# Side-chain changes in a minibinder against the transcriptional antiterminator Rof

The target was the transcriptional antiterminator Rof from a Gammaproteobacteria bacterium.

Target sequence: MGSEYESIDCSTYSEYELAIIWRQRLRLRWRDEDDLDHLEIVRPMDLETLRGEEFLIAQTASKERLRVRLDHILQAITLPEEAPENHSERHQ

Starting binder sequence: MKKAIKAYLKMLKVHFGFSDEKLEETKERLEEVIKEMSKKEKLEFKKAGAKMGKVLKKLEKGEYSKSVKFSHRSAMRGLRPVKIKVLN

Computed backbone of the complex, before any changes:
């Protein structure tokens, strides 16, 4: 029952895609398979589809690989880039 | 090819929030990237762009079915190599 995948809206999916392309960190809140909530800052790496279910692939601050089904993400907030201002190139 | 370029830019506006000014800059970069594409790469861009155009029209009409969402994902993945070259 709680395992049936429910696809997320296109705008939210697009935000993950953009965060991957621009290498932006996310403050991610998700519920794991044991129904426990987590809150971490992660770097999204990819979006994966397997058997009709969609997953965010991300790296945690401790360099662990995280794989979360998109409909189990409770909150995702894109964090601003903290690059020094003396860089000659800016993102975008 | 013009339809695919139009669909790509609309995707950036609708889903990535690009301003008109940024869209014009991005169009110039996209045209440069297209010039470097092989014939096969151009065909793949046209196919993914056409799919994105159809998806965007359905979304404008309020169609949010599972099939529309997955078509959106397919088009997004197909455009990813171009997005990386153009946006980075």
């Amino acid at each position: 029952m709680g395992s049936e995948y429910e696809s997320i809206d296109c705008s939210t999916y697009s935000e993950y895609e953009l965060a991957i392309i621009w290498r932006q960190r996310l403050r991610l809140r998700w519920r794991d398979e044991d129904d426990l909530d987590h809150l971490e800052i992660v770097r999204p790496m990819d979006l994966e589809t397997l058997r009709g279910e969609e997953f965010l692939i991300a790296q945690t601050a401790s360099k662990e690989r995280l794989r979360v089904r998109l409909d189990h993400i409770l909150q995702a907030i894109t964090l601003p880039e903290e690059a020094p201002e003396n860089h000659s190139e800016r993102h975008q | 090819m013009k339809k695919a370029i139009k669909a790509y830019l609309k995707m950036l506006k609708v889903h990535f929030g690009f301003s008109d000014e940024k869209l014009e800059e991005t169009k110039e970069r996209l045209e440069e990237v297209i010039k470097e594409m092989s014939k096969k790469e151009k065909l793949e861009f046209k196919k993914a762009g056409a799919k994105m155009g159809k998806v965007l029209k359905k979304l404008e009409k309020g169609e949010y079915s599972k099939s529309v969402k997955f078509s959106h994902r397919s088009a997004m993945r197909g455009l990813r190599p171009v997005k990386i070259k153009v946006l980075n």

All structures and outcomes here came from computational prediction, and none was measured in an assay.

## Trial 1: K66L+K83R

The K66L+K83R variant probably bound far less strongly than its parent sequence, here the starting design. Both positions lay in the binder's fourth helix. Lys66 had only grazed the target's Ser7, whereas Lys83 had rested on the target's Glu17 and Ile21 and formed a salt bridge with Glu17. Although arginine preserved that positive charge, the variant could not be placed reliably on the target, leaving the cause unclear.

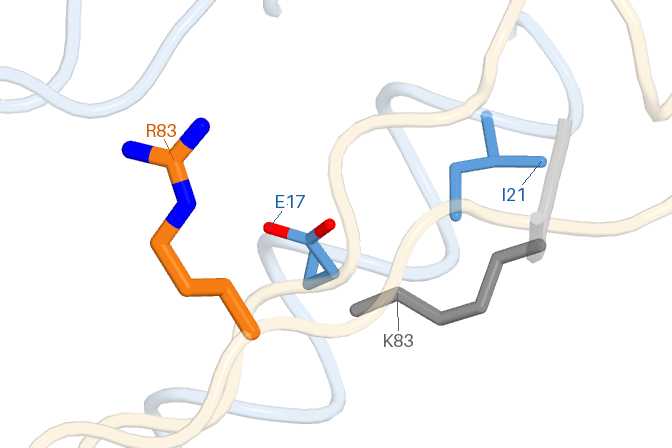
K83R (old side chain gray, new orange) is overlaid on the parent pose beside the target's Glu17 and Ile21 (blue). Only one of the repeated predictions is pictured each time, with dashes for its possible hydrogen bonds; a bond that most other predictions lack is treated as absent in the text.

## Trial 2: K3E+K83M

The predicted effect of K3E+K83M on binding was positive. Binder position 3, in the first helix, made no steady contact with either side chain. Met83 gave up the salt bridge but still lay against the target's Glu17 and Ile21. A flexible, nonpolar side chain plausibly suited the isoleucine, although the distant charge reversal may also have contributed. This variant became the parent sequence.

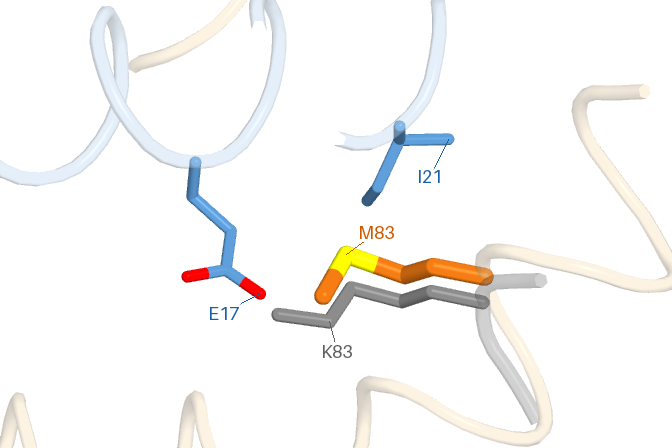
K83M is shown with the target's Glu17 and Ile21.

## Trial 3: F18I+L87M

With F18I+L87M, modelled binding suffered. The binder's loop residue Phe18 had leaned on the target's Trp22, a contact the smaller isoleucine did not keep. At the end of the fourth helix, Met87 touched the target's Ile21 and Trp22, replacing Leu87's backbone hydrogen bond to Trp22. The binder's Asn88 also lost its hydrogen bond to the Ile21 backbone. New contacts elsewhere apparently did not compensate, and the parent sequence was kept.

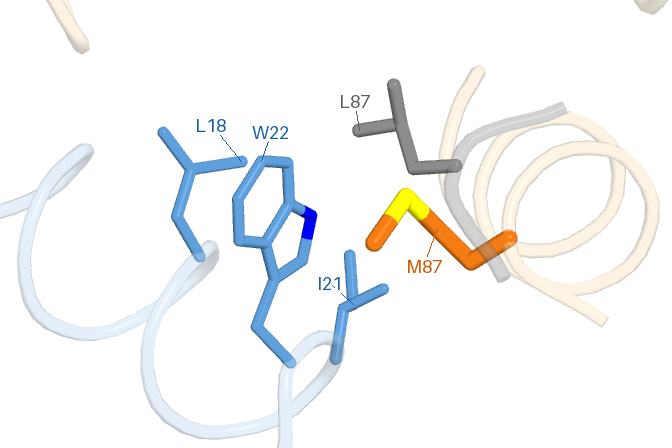
L87M is shown with the target's Leu18, Ile21 and Trp22.

## Trial 4: H72M+R80L

With H72M+R80L introduced, the predicted affinity fell sharply. In the fourth helix, His72 had nestled against the target's Cys10 and Tyr13 and hydrogen-bonded to Ser14, while Arg80 had formed salt bridges with the target's Glu17 and Asp46. The nonpolar replacements were ill equipped for these polar interactions, a likely reason why no dependable complex emerged. Neither change was retained.

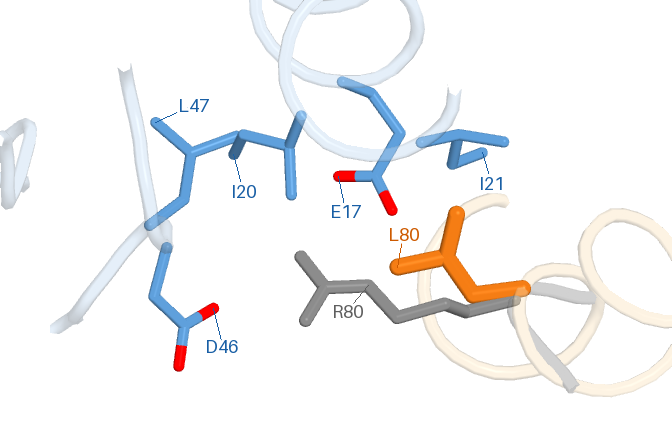
R80L is overlaid on the parent pose near the target's Glu17, Ile21 and Asp46.

## Trial 5: F16Y+F70D

For binding to the target, F16Y+F70D was computed to be beneficial. In the first helix, Tyr16 preserved phenylalanine's packing on the target's Ser14 and Leu18 and added a hydrogen bond to the Ser14 backbone. Position 70, in the fourth helix, had no steady contact before or after. The added hydroxyl offered the simplest explanation, though it was not tested alone. Both changes entered the parent sequence.

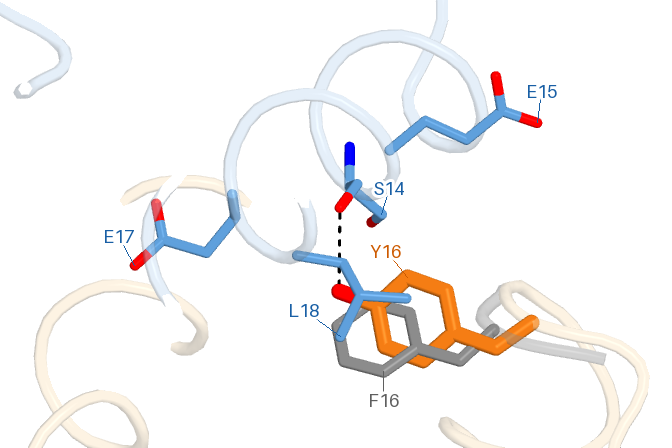
F16Y is shown with the target's Ser14, Glu15, Glu17 and Leu18.

## Trial 6: K69Y+L87E

The K69Y+L87E variant probably bound much more weakly. Lys69, in the fourth helix, had lain along the target's Ser7 and Ile8 and hydrogen-bonded to the Ser7 backbone. Tyr69 touched Ser7 and Cys10 but lacked that bond. Although Glu87 packed against and hydrogen-bonded to the target's Trp22, the binder's Tyr16 and Asn88 lost their bonds to the target backbone, suggesting a wider disturbance. The parent sequence stood.

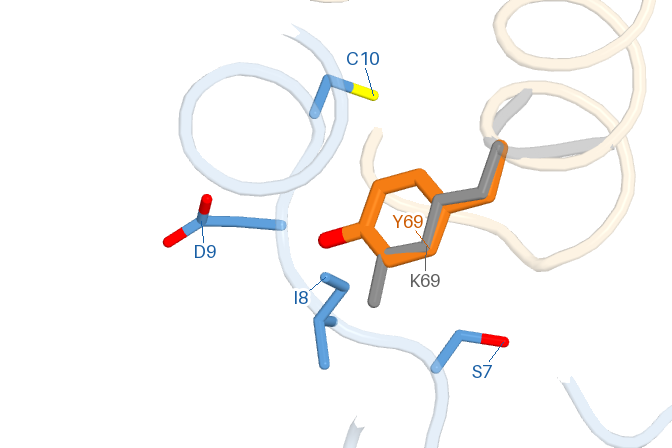
K69Y is shown with the target's Ser7, Ile8, Asp9 and Cys10.

## Trial 7: Y16R+M76Q

The modelled effect of Y16R+M76Q on binding was negative. Arg16 still touched the target's Leu18 and bonded to Gln24, but abandoned tyrosine's contacts with Ser14. In the fourth helix, Gln76 kept methionine's packing on the target's Ser14 and Glu17 and added a hydrogen bond to Ser14. Polar groups pay a price for leaving water, so the new bonds may not have offset the loss of an aromatic ring and a nonpolar chain. The variant was dropped.

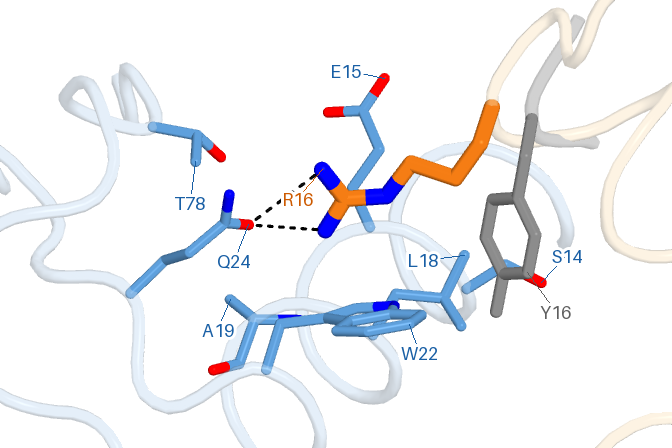
Y16R is shown with the target's Ser14, Leu18, Trp22 and Gln24.

## Trial 8: H72D+L87F

Under H72D+L87F, predicted binding suffered badly. Asp72 only brushed the target's Cys10, losing histidine's contacts with Tyr13 and Ser14, and the binder's His15 and Leu59 also lost contact with Cys10. Phe87 rested on the target's Trp22 without the earlier backbone hydrogen bond. A short carboxylate was probably a poor substitute for a ring on this acidic target, although the change at 87 may have shared the blame. The parent sequence remained.

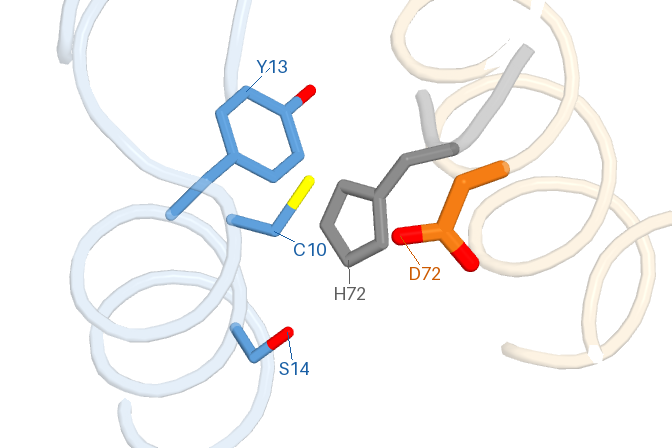
H72D is shown with the target's Cys10, Tyr13 and Ser14.

## Trial 9: H15F+E63D

With H15F+E63D introduced, the computed affinity rose. In the first helix, Phe15 covered the same target residues as histidine had: Cys10, Ser11 and Ser14. Binder position 63, in a loop, had no steady contact as either acid. The contacts alone thus did not explain the gain, though a more hydrophobic ring may have been easier to bury. Both changes were carried forward.

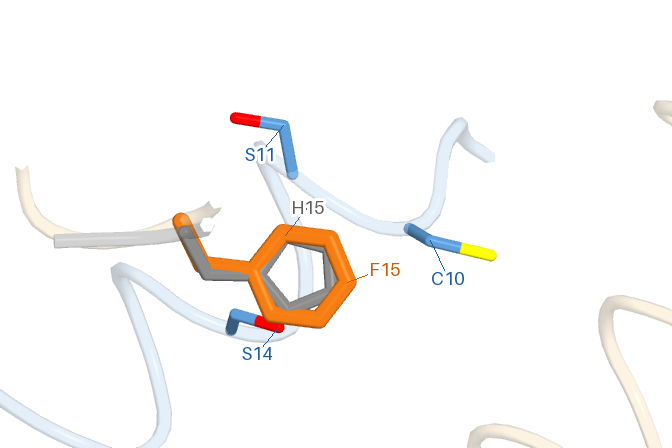
H15F is shown with the target's Cys10, Ser11 and Ser14.

## Trial 10: K69Y+M83Q

For binding to the target, K69Y+M83Q was predicted to be very harmful. It removed the lysine bonded to the target's Ser7 backbone and put a polar amide where methionine had met the target's Ile21. The model found no convincing arrangement of the pair. Either loss could have mattered, and the parent sequence was unchanged.

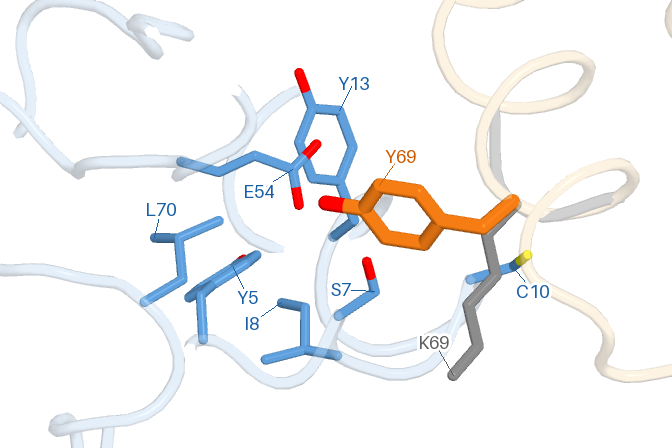
K69Y is overlaid on the parent pose near the target's Ser7, Ile8 and Cys10.

## Trial 11: F18I+R73A

The F18I+R73A variant probably bound far less strongly. Binder position 18 now had no steady contact with either side chain, which pointed toward position 73 in the fourth helix. Arg73 had hydrogen-bonded to the target's Ile8 backbone, packed on Tyr13 and Glu54, and formed a salt bridge with Glu54. Alanine kept only the Tyr13 contact, and the binder's Asp70 came close to Glu54, a potentially repulsive pairing. The variant was set aside.

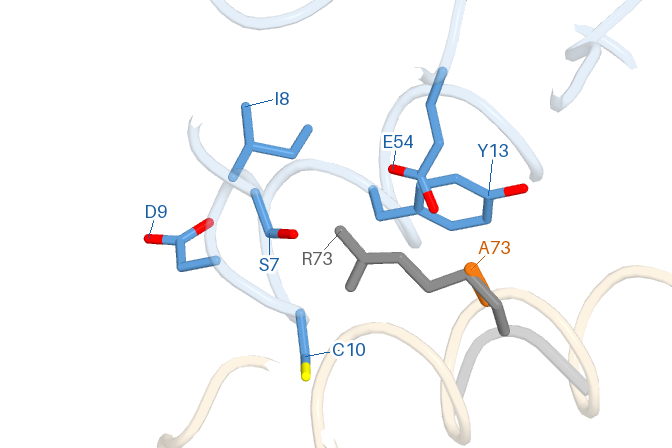
R73A is shown with the target's Ile8, Tyr13 and Glu54.

## Trial 12: Y16F+R80L

The expected effect of Y16F+R80L on binding was negative. Phe16 stayed on the target's Ser14 and Leu18 but lost the backbone hydrogen bond and the contact with Glu15. Leu80 lay against the target's Glu17 and Ile21 without arginine's salt bridges, and the binder's Arg77 lost its salt bridge to Asp46 and its hydrogen bond to the Leu47 backbone. Extra packing seemed not to repay these polar losses, and the parent sequence was retained.

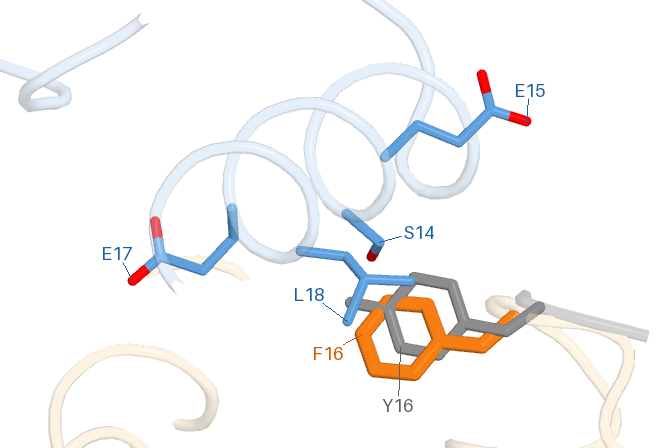
Y16F is shown with the target's Ser14, Glu15, Glu17 and Leu18.

## Trial 13: R77G+R80K

With R77G+R80K, modelled binding was essentially unaffected. Gly77, in the fourth helix, gave up arginine's interactions with the target's Asp46 and Leu47, while Lys80 maintained the salt bridges to Glu17 and Asp46. A positive charge at 80 therefore appeared sufficient for this acidic patch, and Arg77 was dispensable in this combination. The variant offered no clear advantage and was not adopted.

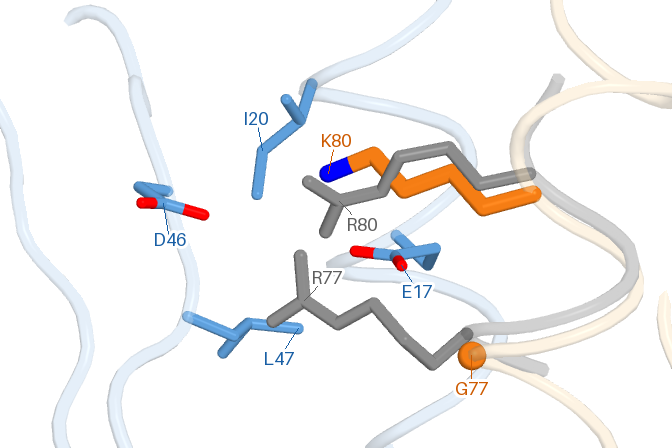
R77G and R80K are shown with the target's Glu17, Ile20, Asp46 and Leu47.

## Trial 14: I84K+N88W

With I84K+N88W introduced, the predicted affinity fell steeply. Ile84, in the fourth helix, had only skimmed the target's Ile21, and the binder's terminal Asn88 had hydrogen-bonded to that residue's backbone. A charge beside a nonpolar surface or a bulky indole at the terminus might have interfered, but the predicted complex was too uncertain to tell. The parent sequence stayed.

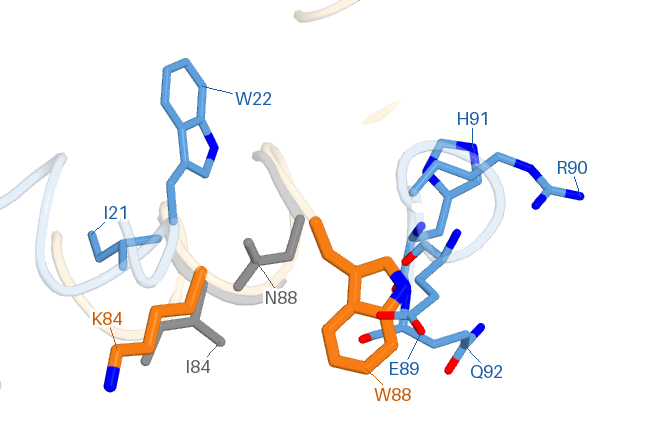
I84K and N88W are overlaid on the parent pose near the target's Ile21, Trp22, Arg90 and His91.

## Trial 15: R29S+K69Y

For binding to the target, R29S+K69Y was computed to be severely harmful, and no reliable binding mode was found. Arg29, in the binder's second helix, had made no steady target contact. Tyr69 had now accompanied a large decline with three different partner changes, strongly suggesting that a rigid ring could not replace the slender lysine along the target's Ser7 and Ile8. Both changes were discarded.

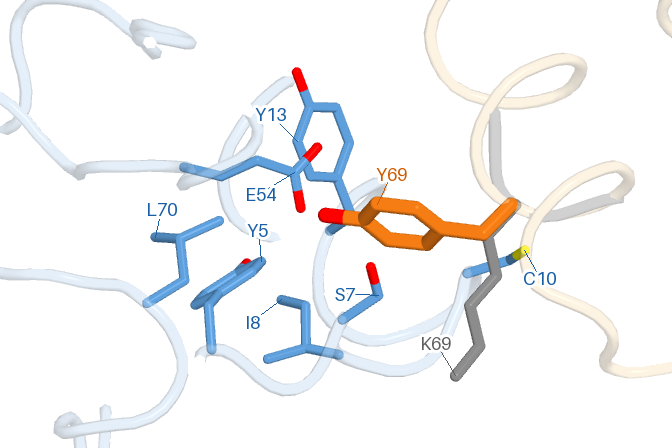
K69Y is overlaid on the parent pose with the target's Tyr5, Ser7, Ile8 and Tyr13.

## Trial 16: L59M+H72P

The L59M+H72P variant probably bound much less strongly, and its placement was uncertain. Leu59, in the third helix, had joined His72 in contacting the target's Cys10. Methionine was a conservative replacement, whereas proline removed the hydrogen bond to the target's Ser14 and was liable to distort the fourth helix. Every replacement of His72 had fared poorly, though always alongside another change. The parent sequence was kept.

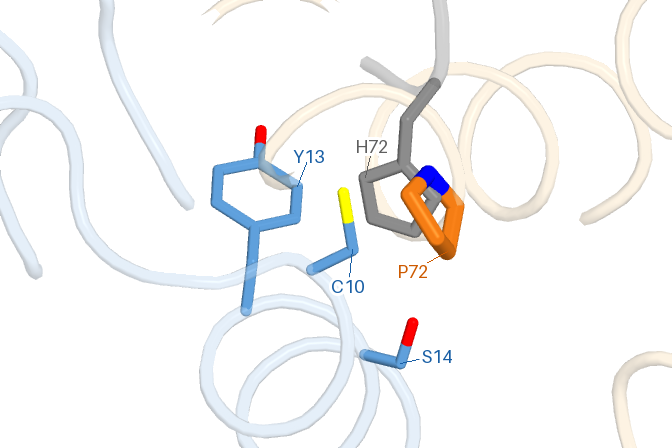
H72P is overlaid on the parent pose beside the target's Cys10, Tyr13 and Ser14.

## Trial 17: R77K+R80Q

The predicted effect of R77K+R80Q on binding was strongly negative, with no trustworthy complex. Lys77 preserved a positive charge, but neutral Gln80 could not form salt bridges with the target's Glu17 and Asp46. Beside the tolerated R77G+R80K, this suggested that charge mattered more at 80 than at 77. It did not explain why the decline exceeded that of Y16F+R80L. Neither change was kept.

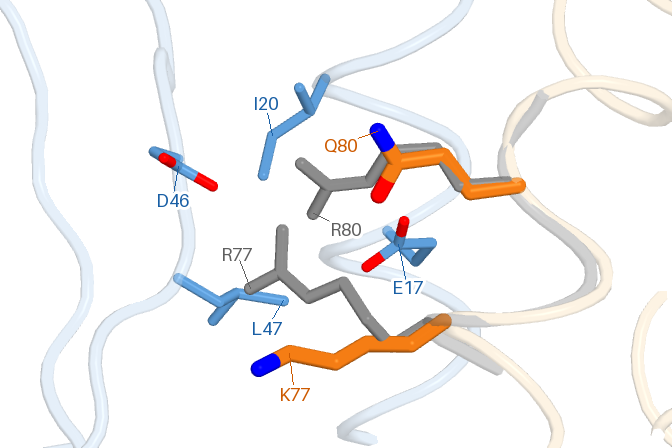
R77K and R80Q are overlaid on the parent pose near the target's Glu17, Asp46 and Leu47.

## Trial 18: R73V+M83L

Under R73V+M83L, computed binding suffered greatly, and the binder found no well-defined position. Leucine preserved the nonpolar character of Met83, which had faced the target's Ile21. Valine, like alanine earlier, lacked the reach and charge with which Arg73 had engaged the target's Ile8 backbone and Glu54, making it the likelier cause. The parent sequence remained in place.

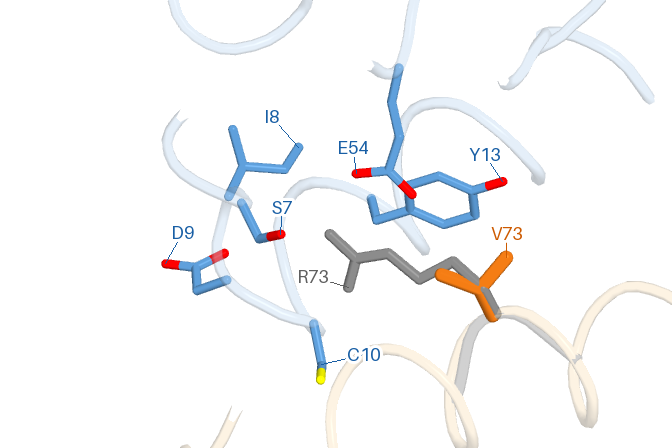
R73V is overlaid on the parent pose near the target's Ile8, Tyr13 and Glu54.

## The resulting design

The best design came from trial 9 and carried K3E+H15F+F16Y+E63D+F70D+K83M. Its interface was modelled with confidence, and it was predicted to bind far better than the starting design.

Final binder sequence: MKEAIKAYLKMLKVFYGFSDEKLEETKERLEEVIKEMSKKEKLEFKKAGAKMGKVLKKLEKGDYSKSVKDSHRSAMRGLRPVMIKVLN

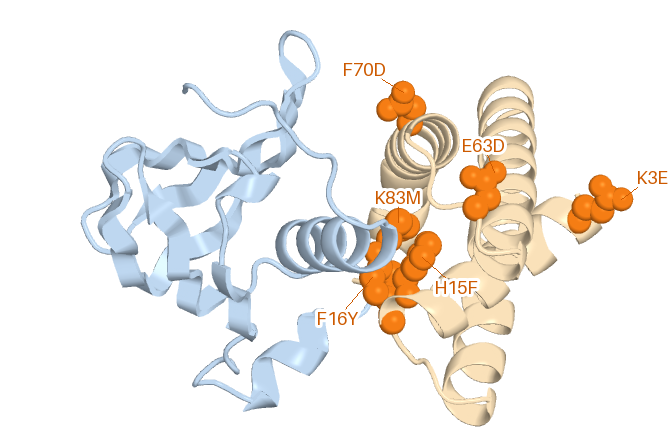
The whole final complex is shown with the target in pale blue, the binder in pale orange and the side chains that differ from the start as orange spheres.

## What the predictions favored against Rof

Because changes came in pairs, the preferences at single positions remained inferences. Along the target helix running from Cys10 to Trp22, the predictions favored rings and nonpolar chains on the binder: Phe15 and Leu59 at Cys10, Tyr16 on Leu18 with a hydrogen bond to the Ser14 backbone, Met76 over Ser14 and Glu17, and Met83 on Ile21. His72 supplied both packing and a hydrogen bond to Ser14, while the binder's Leu87 and Asn88 bonded to Trp22 and Ile21 at the far end.

Beside this helix, they favored long, positive binder side chains: Lys69 at the target's Ser7 backbone, Arg73 at Ile8 and Glu54, and arginine or lysine at 80 between Glu17 and Asp46. Arg77 appeared less essential.

The changes to avoid were tyrosine at binder position 69, replacement of His72, small nonpolar residues at 73 and loss of charge at 80. Variants altering positions 84, 87 or 88 also fared worse. The predicted gains all preserved His72 and the positive residues at 69, 73 and 80 while refining the side chains that lay on the target helix.